User: A glutamate projects from the strand where a 72-residue minibinder is modelled to dock on the PPC domain of Arabidopsis thaliana AT-hook motif nuclear-localized protein 21.

Target: ANTLRAHILEVGSGCDVFECISTYARRRQRGICVLSGTGTVTNVSIRQPTAAGAVVTLRGTFEILSLSGSFLPPPAPPGATSLTIFLAGAQGQVVGGNVVGELMAAGPVMVMAASFTNVAYERLPLDEHEEHLQSGG

Starting binder: QLDVYDIDVAVVFRLLLKEEPFQDKLVDNPFIFELIKEDLKDEPDVDLDEADRIIEEAAKEKEEREKEAENN

Structure prediction before any mutation:
């Protein structure tokens, strides 16, 4: 009766939000879907959605406007874990992108998340078969 | 220093059903969707027939997105 569960994850000040969620997913052997987050973070590095995909480090403390992503425990395909954040600065600027590296909580960070069992991955033999039906192009 | 609080899964499921990444996950993993429905079958606040309809529509929309991606 625990295929899907829902949680509030409270990450303490000074802790790495990304690592905390990743560790929780690993310890519980459950996938985590992050729905929202509130609180403040500091010195965040993000990959911007521009064509260059540059990584920018934002010095200082920012308020979380939105937080979303997914975490899969090993074994998981590369890129299965990701976290997207939008932030507000002290002067009202809005910036966002994919979190690169740590996401340090400046005060308590509250994350609303769902967790789900990975039983379906253990039952799937292969997941690369659909591409051959599209070969007419 | 992580504290975890369990909350009402039915509320979160209804929120998740509005999100394309979650919809796509259930489209791609129908066995997971069936397990979730079995877990939620006794929840009066969850309309599983509507959930089925939403995921059926998501499958059509995902197929459309994949056709468009092929035409980059």
């Amino acid at each position: 009766a625990n295929t899907l569960r829902a949680h509030i994850l409270e990450v303490g000040s000074g802790c790495d939000v990304f690592e905390c969620i990743s560790t929780y997913a690993r310890r519980r052997q459950r996938g985590i879907c992050v729905l929202s987050g509130t609180g403040t973070v500091t010195n965040v590095s993000i990959r911007q959605p521009t064509a260059a995909g540059a990584v920018v480090t934002l010095r200082g403390t920012f308020e979380i406007l939105s937080l979303s992503g997914s975490f899969l425990p090993p074994p998981a395909p590369p890129g299965a874990t990701s976290l997207t954040i939008f932030l507000a600065g002290a002067q009202g600027q809005v910036v966002g992108g994919n979190v690169v590296g740590e996401l340090m909580a400046a005060g308590p960070v509250m994350v609303m998340a769902a967790s789900f069992t990975n039983v379906a991955y253990e039952r799937l033999p292969l997941d690369e078969h659909e591409e051959h039906l599209q070969s007419g192009g | 220093q992580l504290d975890v609080y369990d909350i009402d899964v039915a509320v979160v499921f209804r929120l998740l059903l509005k999100e394309e990444p979650f919809q796509d996950k259930l489209v791609d993993n129908p066995f997971i969707f069936e397990l979730i429905k079995e877990d939620l079958k006794d929840e009066p606040d969850v309309d599983l027939d509507e959930a089925d309809r939403i995921i059926e529509e998501a499958a059509k929309e995902k197929e459309e997105r994949e056709k468009e991606a092929e035409n980059n």

How do they meet?

Advisor: The binder's strand pairs with the target's beside that glutamate, Glu10, while its helices cover a largely nonpolar surface nearby. Every structure and binding verdict here comes from computation, not experiment. Mutations are always in the binder, and each design is compared with the reference, the best so far.

User: Asp3 lies near target Glu10, and Val12 touches target Ala6. Do threonine in place of Asp3 and methionine in place of Val12 make the binder stickier?

Advisor: Yes, stickier in the prediction, and this becomes the reference. Thr3 keeps the backbone hydrogen bond to Glu10 without the like charge, while Met12 also reaches target Leu35 and Met112. Less repulsion, fuller packing or both may be responsible.

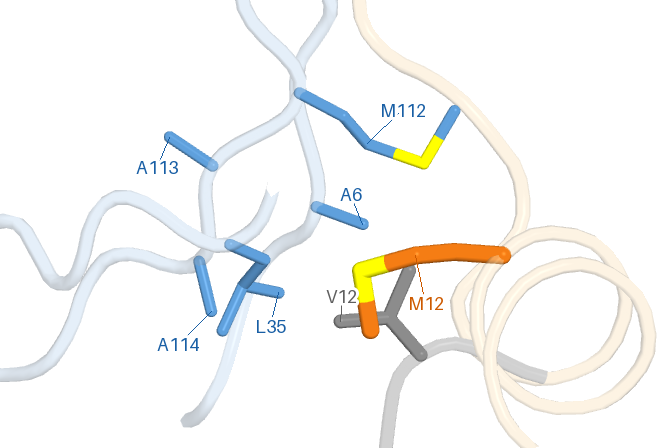
Methionine (new, orange) in place of Val12 (old, gray), with target Ala6, Leu35 and Met112 (blue). Throughout, dashed lines are the polar contacts of just the one model drawn; the discussion ignores those that don't recur across predictions.

User: Binder Leu35 only grazes target Asn2, Leu4 and Phe116. With phenylalanine in place of Leu35 and tryptophan in place of that Met12, does it bind more tightly or more loosely?

Advisor: More loosely, as predicted, with no reliable docking arrangement. Tryptophan may be too bulky for methionine's space, but the two effects cannot be separated.

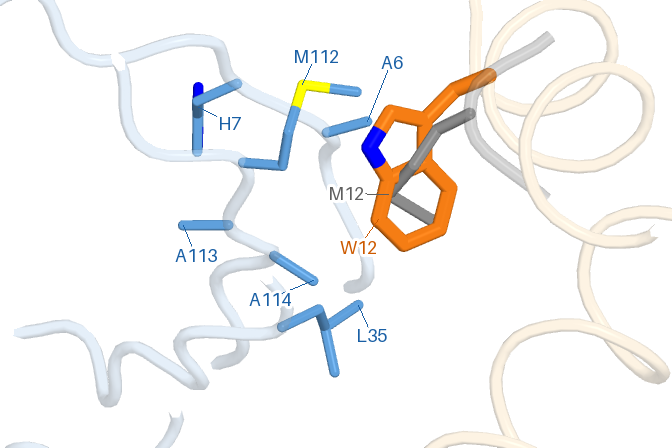
Tryptophan in place of Met12, near target Ala6, Leu35 and Met112.

User: Val4 rests on target His7, Leu9 and Tyr24, and Ile7 on target Ala6, His7, Ile8 and Met112. Hypothetically, would glutamine in place of Val4 and valine in place of Ile7 make binding worse or better?

Advisor: Worse, by the prediction, which cannot place the binder with confidence. A polar amide on a greasy patch and a shortened neighbor could each cost packing.

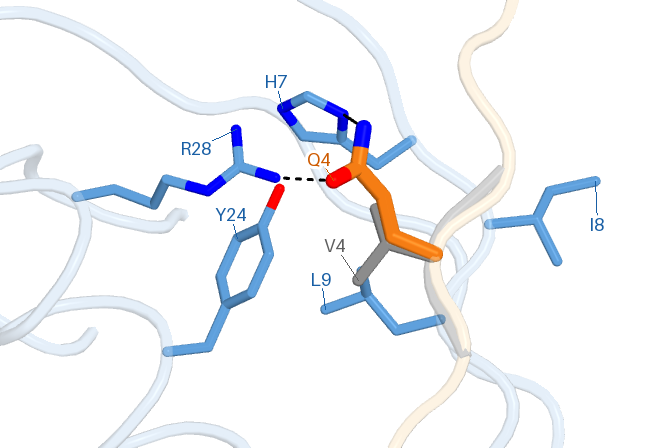
Glutamine in place of Val4, near target His7, Leu9 and Tyr24.

User: Phe22 leans on target Leu35. Give a verdict on valine in place of Phe22: tighter, looser or the same?

Advisor: About the same predicted binding, so the reference stays. Val22 still meets that leucine, suggesting that the contact needs no ring.

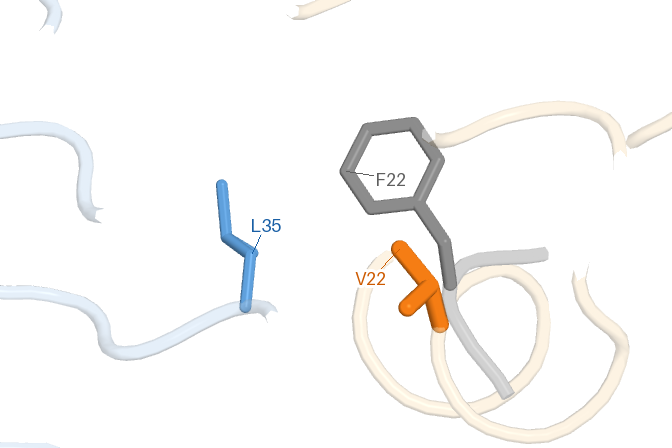
Valine in place of Phe22, beside target Leu35.

User: Thr3 pairs with the backbone of target Glu10, and Val9 touches target Arg5. With valine in place of Thr3 and proline in place of Val9, would the binder hold on more firmly?

Advisor: No, less firmly in the model. Val3 keeps the pairing and Pro9 meets target Ala6, but binder Met12 leaves target Leu35 and binder Ile7 leaves target His7. Those losses may matter, though neither mutation can be singled out.

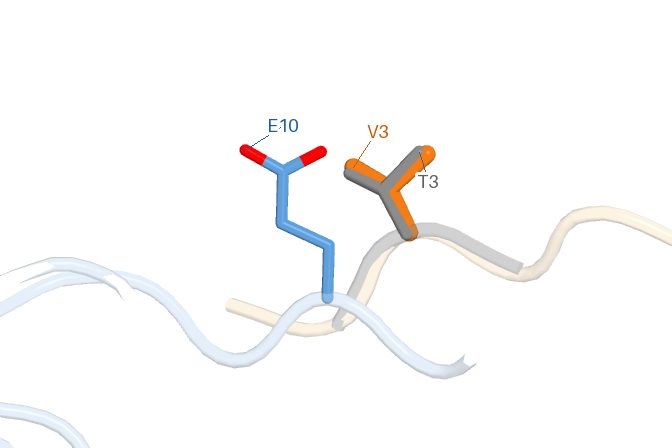
Valine in place of Thr3, beside target Glu10.

User: Gln1 pairs with target Gly12, Tyr5 covers target Ile8 and hydrogen-bonds to Glu10, and Met12 touches target Ala6, Leu35 and Met112. Do histidine in place of Gln1, leucine in place of Tyr5 and valine in place of Met12 make it stickier?

Advisor: No, it is predicted to be far less sticky, and no dependable pose emerges. Leucine lacks tyrosine's hydroxyl and valine lacks methionine's reach, so several losses may add up.

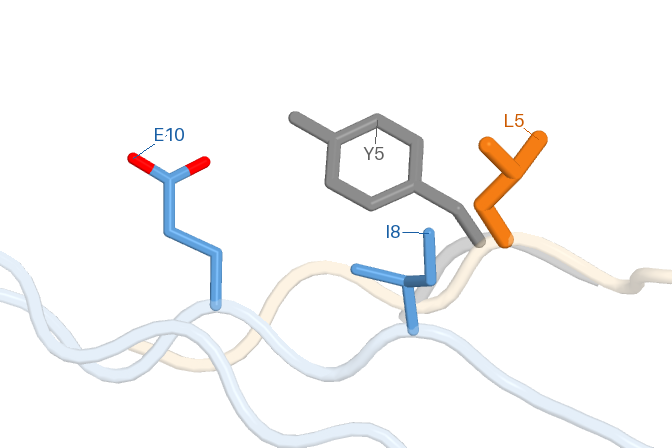
Leucine in place of Tyr5, near target Ile8 and Glu10.

User: Val9 contacts target Arg5, and Asp39 target Leu4. With isoleucine in place of Val9 and glutamate in place of Asp39, does it bind more tightly or more loosely?

Advisor: More loosely, as computed. Ile9 meets target Leu4 and Ala6, and Glu39 hydrogen-bonds to target Thr3, but binder Leu16 and Phe22 both leave target Leu35. The larger side chains may gain local contacts at the expense of packing elsewhere.

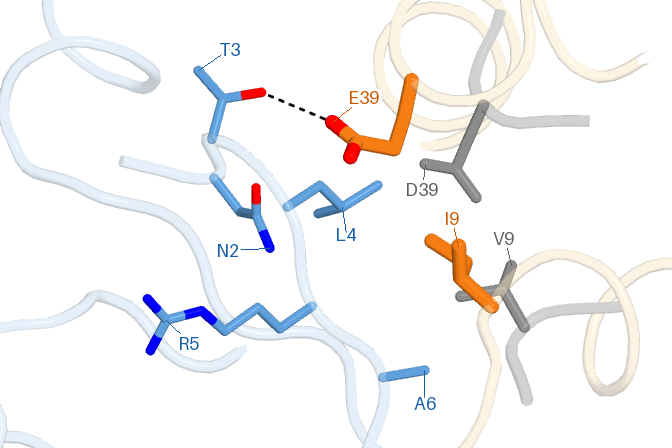
Isoleucine in place of Val9 and glutamate in place of Asp39, along target Asn2 to Ala6.

User: Ile36 sits against target Leu4. Would phenylalanine in place of Ile36 make binding worse or better?

Advisor: Better in the prediction, and it is carried forward. Phe36 stays on Leu4, while binder Val9 gains that same leucine and binder Met12 gains target Ala113 and Ala114. The larger ring probably helps seat the helices on this nonpolar surface.

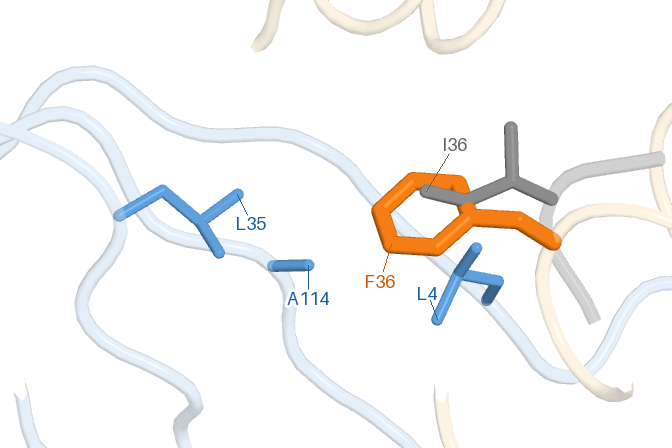
Phenylalanine in place of Ile36, near target Leu4, Leu35 and Ala114.

User: Asp8 skims target Ala6, Val9 touches target Leu4, Arg5 and Ala6, and Phe22 meets target Leu35. What is the verdict on serine in place of Asp8, proline in place of Val9 and leucine in place of Phe22?

Advisor: Far tighter predicted binding, and all three enter the reference. Pro9 rests on target Leu4, while Ser8 and Leu22 make little contact. Binder Lys25 gains hydrogen bonds to the backbone of target Leu35 and Leu67, and binder Phe31 gains target Phe116. Serine followed by proline often starts a helix well, which might explain why proline fares better here than after aspartate, but no mutation is isolated.

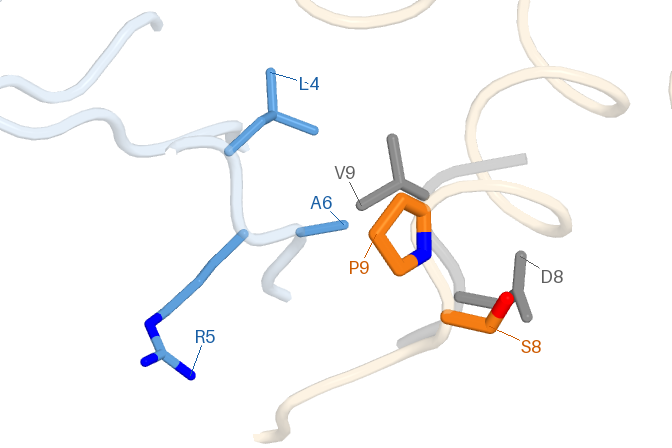
Proline in place of Val9 and serine in place of Asp8, near target Leu4, Arg5 and Ala6.

User: Gln1 bonds through its backbone to target Gly12. With asparagine in place of Gln1, would the hold be firmer?

Advisor: No, the modelled hold is less firm. That bond survives, but binder Pro9 leaves target Leu4, binder Leu16 leaves target Leu35, and binder Lys25 loses its bond to target Leu67. Nothing at the mutated position explains these distant changes.

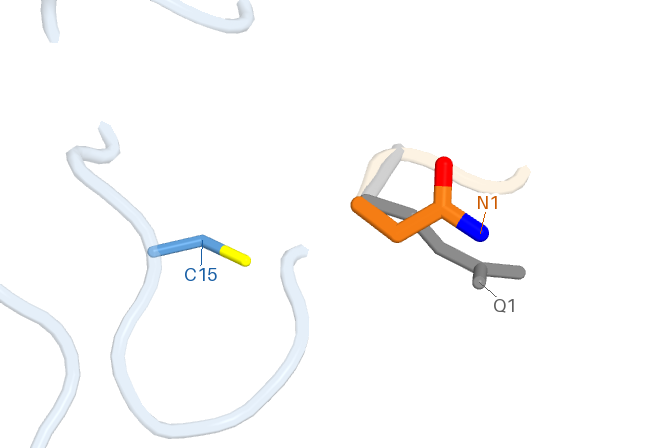
Asparagine in place of Gln1, beside target Cys15.

User: Phe36 now spans target Leu4 and Ala114. Does valine in place of Phe36 make the binder stickier?

Advisor: No, less sticky by prediction. Val36 keeps Leu4 but falls short of Ala114. Since isoleucine also trails phenylalanine, this position seems to reward a large side chain.

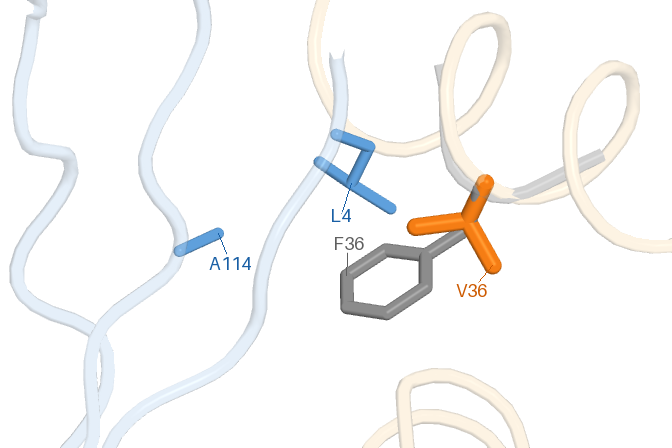
Valine in place of Phe36, near target Leu4 and Ala114.

User: Ile7 touches target Ala6 and Ile8, while Glu20 and Asp47 of the binder have no lasting contact. With methionine in place of Ile7, leucine in place of Glu20 and serine in place of Asp47, is binding tighter or looser?

Advisor: Neither; it is expected to bind about as well, and none is kept. Met7 reproduces isoleucine's packing and backbone bond, and the other two still make no steady contact, which probably explains the tie.

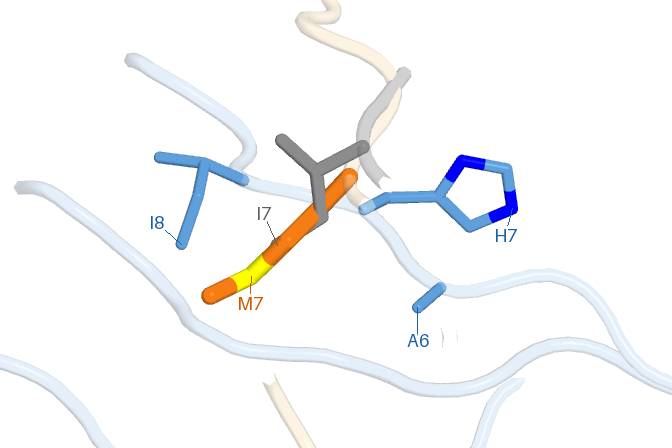
Methionine in place of Ile7, near target Ala6, His7 and Ile8.

User: Lys25 hydrogen-bonds to target Ser66 and Ser68 and the backbone of target Leu35 and Leu67. Phe31 lies against target Phe116, Ala120 and Arg123 to Pro125. Hypothetically, would tryptophan in place of Lys25 and alanine in place of Phe31 be worse or better?

Advisor: Far worse for predicted binding. Trp25 touches target Cys33 and Leu35 but makes none of those bonds, and Ala31 has no steady partner. Either loss could contribute.

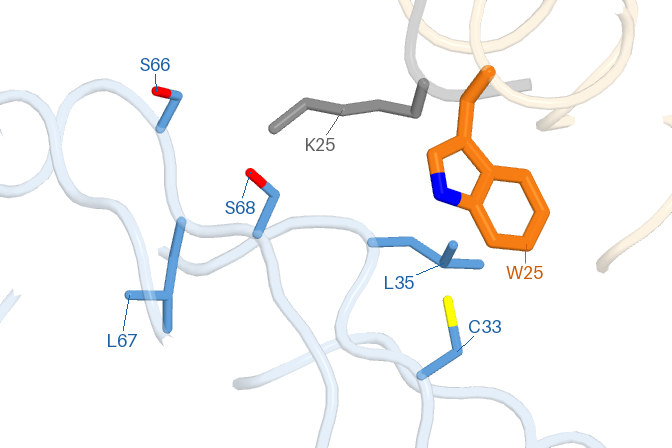
Tryptophan in place of Lys25, near target Cys33, Leu35 and Ser66 to Ser68.

User: Back at Gln1, paired with target Gly12, what is the verdict on serine in place of Gln1?

Advisor: Much the same computed binding, so glutamine stays. Ser1 keeps the backbone bond. As this small residue is tolerated, shortness alone seems not to explain asparagine's result.

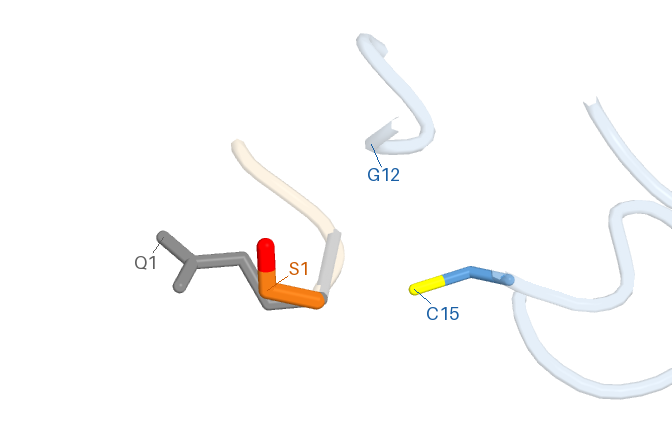
Serine in place of Gln1, near target Gly12 and Cys15.

User: With only phenylalanine in place of Lys25, the residue bonded to the target's serines and backbone, would the binder hold on more firmly?

Advisor: No, far less firmly in the prediction. Phe25 touches target Cys33 and Gly69, but the hydrogen bonds vanish. This isolates the lysine, and suggests that a ring cannot replace an ammonium group donating bonds to a cluster of oxygens.

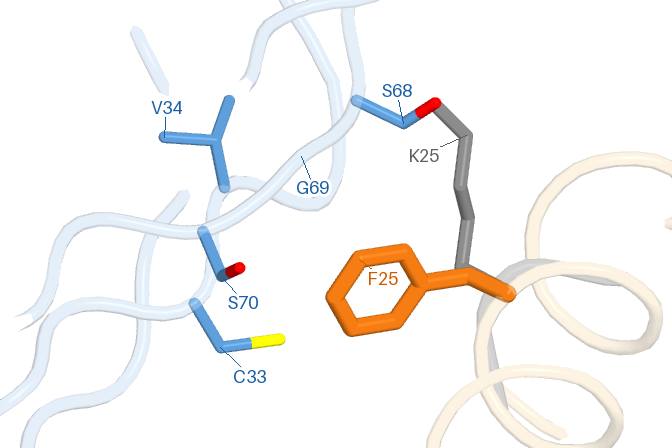
Phenylalanine in place of Lys25, with the old binder laid onto the new pose, near target Cys33, Ser68 and Gly69.

User: Asp39 lies against target Leu4. Does alanine in place of Asp39 make it stickier?

Advisor: Yes, slightly stickier as modelled, and this becomes the reference. Ala39 hardly reaches Leu4, while binder Leu15 gains target Met112. Removing a charge beside a leucine may help, as may alanine's preference for helices.

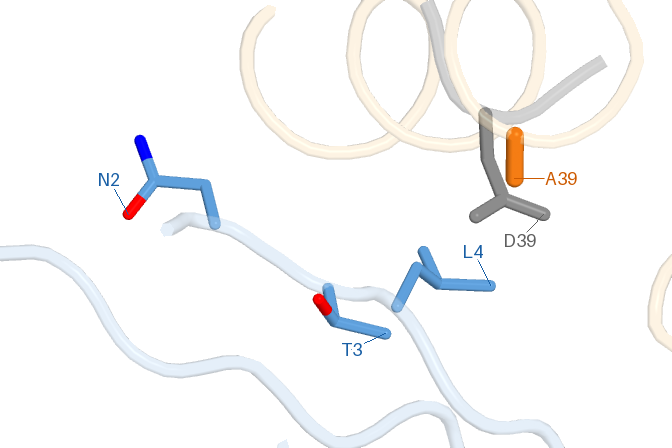
Alanine in place of Asp39, near target Asn2, Thr3 and Leu4.

User: Binder Thr3 still pairs with target Glu10. With just valine in place of Thr3, does it bind more tightly or more loosely?

Advisor: Neither; predicted binding is about equal, and threonine stays. Val3 keeps the backbone bond. Both residues are uncharged, branched and suited to strands, so the hydroxyl appears dispensable.

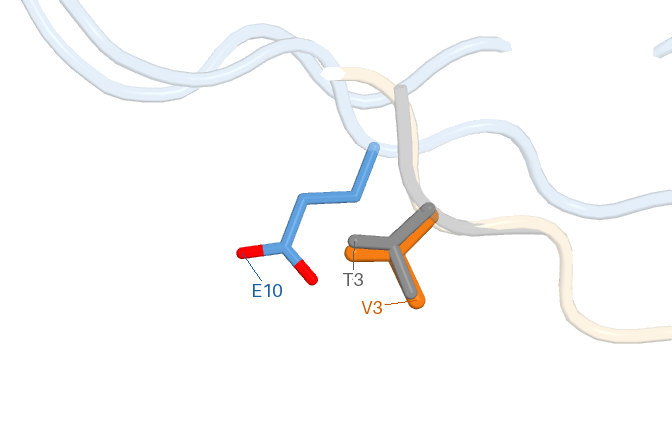
Valine in place of Thr3, beside target Glu10.

User: Ile7 contacts target Ala6 and Ile8, and Ile32 target Cys33 and Phe116. Would leucine in place of Ile7 and leucine in place of Ile32 make binding worse or better?

Advisor: Worse, as computed. Leu7 keeps the same partners, but Leu32 trades its own for target Leu35, and binder Lys25 loses its bond to target Leu67. Altered branching at position 32 is a plausible cause, though it is not tested alone.

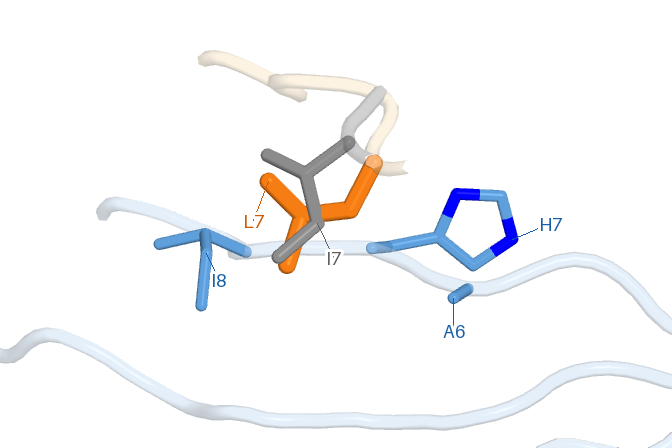
Leucine in place of Ile7, near target Ala6, His7 and Ile8.

User: Phe31 rests on target Phe116. Give a verdict on aspartate in place of Phe31.

Advisor: About the same in the prediction, so the reference stands. Asp31 only brushes target His132. The ring thus seems to add little, which points to the lost lysine as the likelier problem in the design with Trp25 and Ala31.

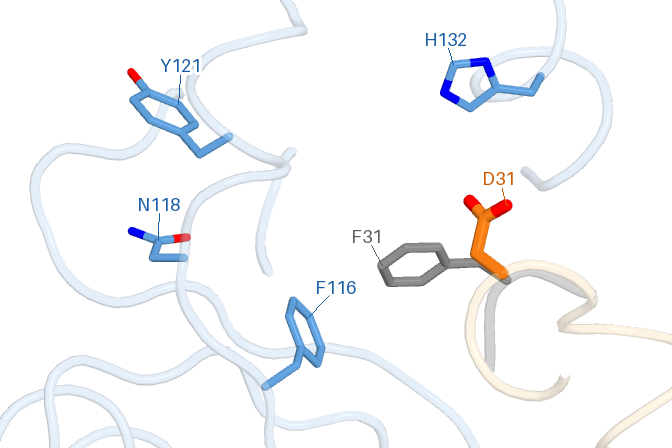
Aspartate in place of Phe31, near target Phe116, Tyr121 and His132.

User: Which design ranks best overall?

Advisor: The one carrying Thr3, Ser8, Pro9, Met12, Leu22, Phe36 and Ala39. It is predicted to bind far better than the start, with a confidently modelled interface.

Its sequence: QLTVYDISPAVMFRLLLKEEPLQDKLVDNPFIFELFKEALKDEPDVDLDEADRIIEEAAKEKEEREKEAENN

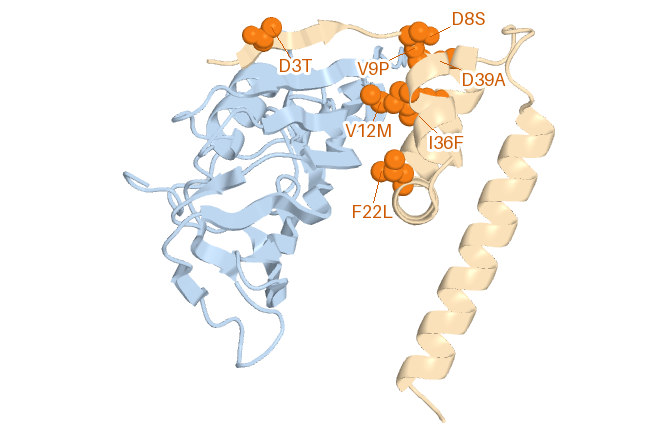
The final complex, target pale blue and binder pale orange, with side chains that differ from the start as orange spheres.

User: What does this target want from a binder?

Advisor: The predictions favor a strand paired along target Ala6 to Gly12, with nonpolar binder Leu2 and Val4 on target Leu9 and Tyr24, binder Tyr5 over target Ile8, and an uncharged residue at position 3 beside target Glu10.

In the binder's helices, the clearest preferences are Lys25, bonding to the oxygens around target Leu35, Leu67 and Ser68, and a large ring at position 36, over target Leu4 and Ala114. Alanine at 39 helps slightly. Methionine at 12, and serine, proline and leucine at 8, 9 and 22, are supported only in combination, while position 31 tolerates losing its ring.

The predictions argue against aromatic residues at 25, valine at 36 and asparagine at 1. Less certainly, because other mutations accompany them, they also disfavor glutamine at 4, tryptophan or valine at 12, and leucine at 5 or 32.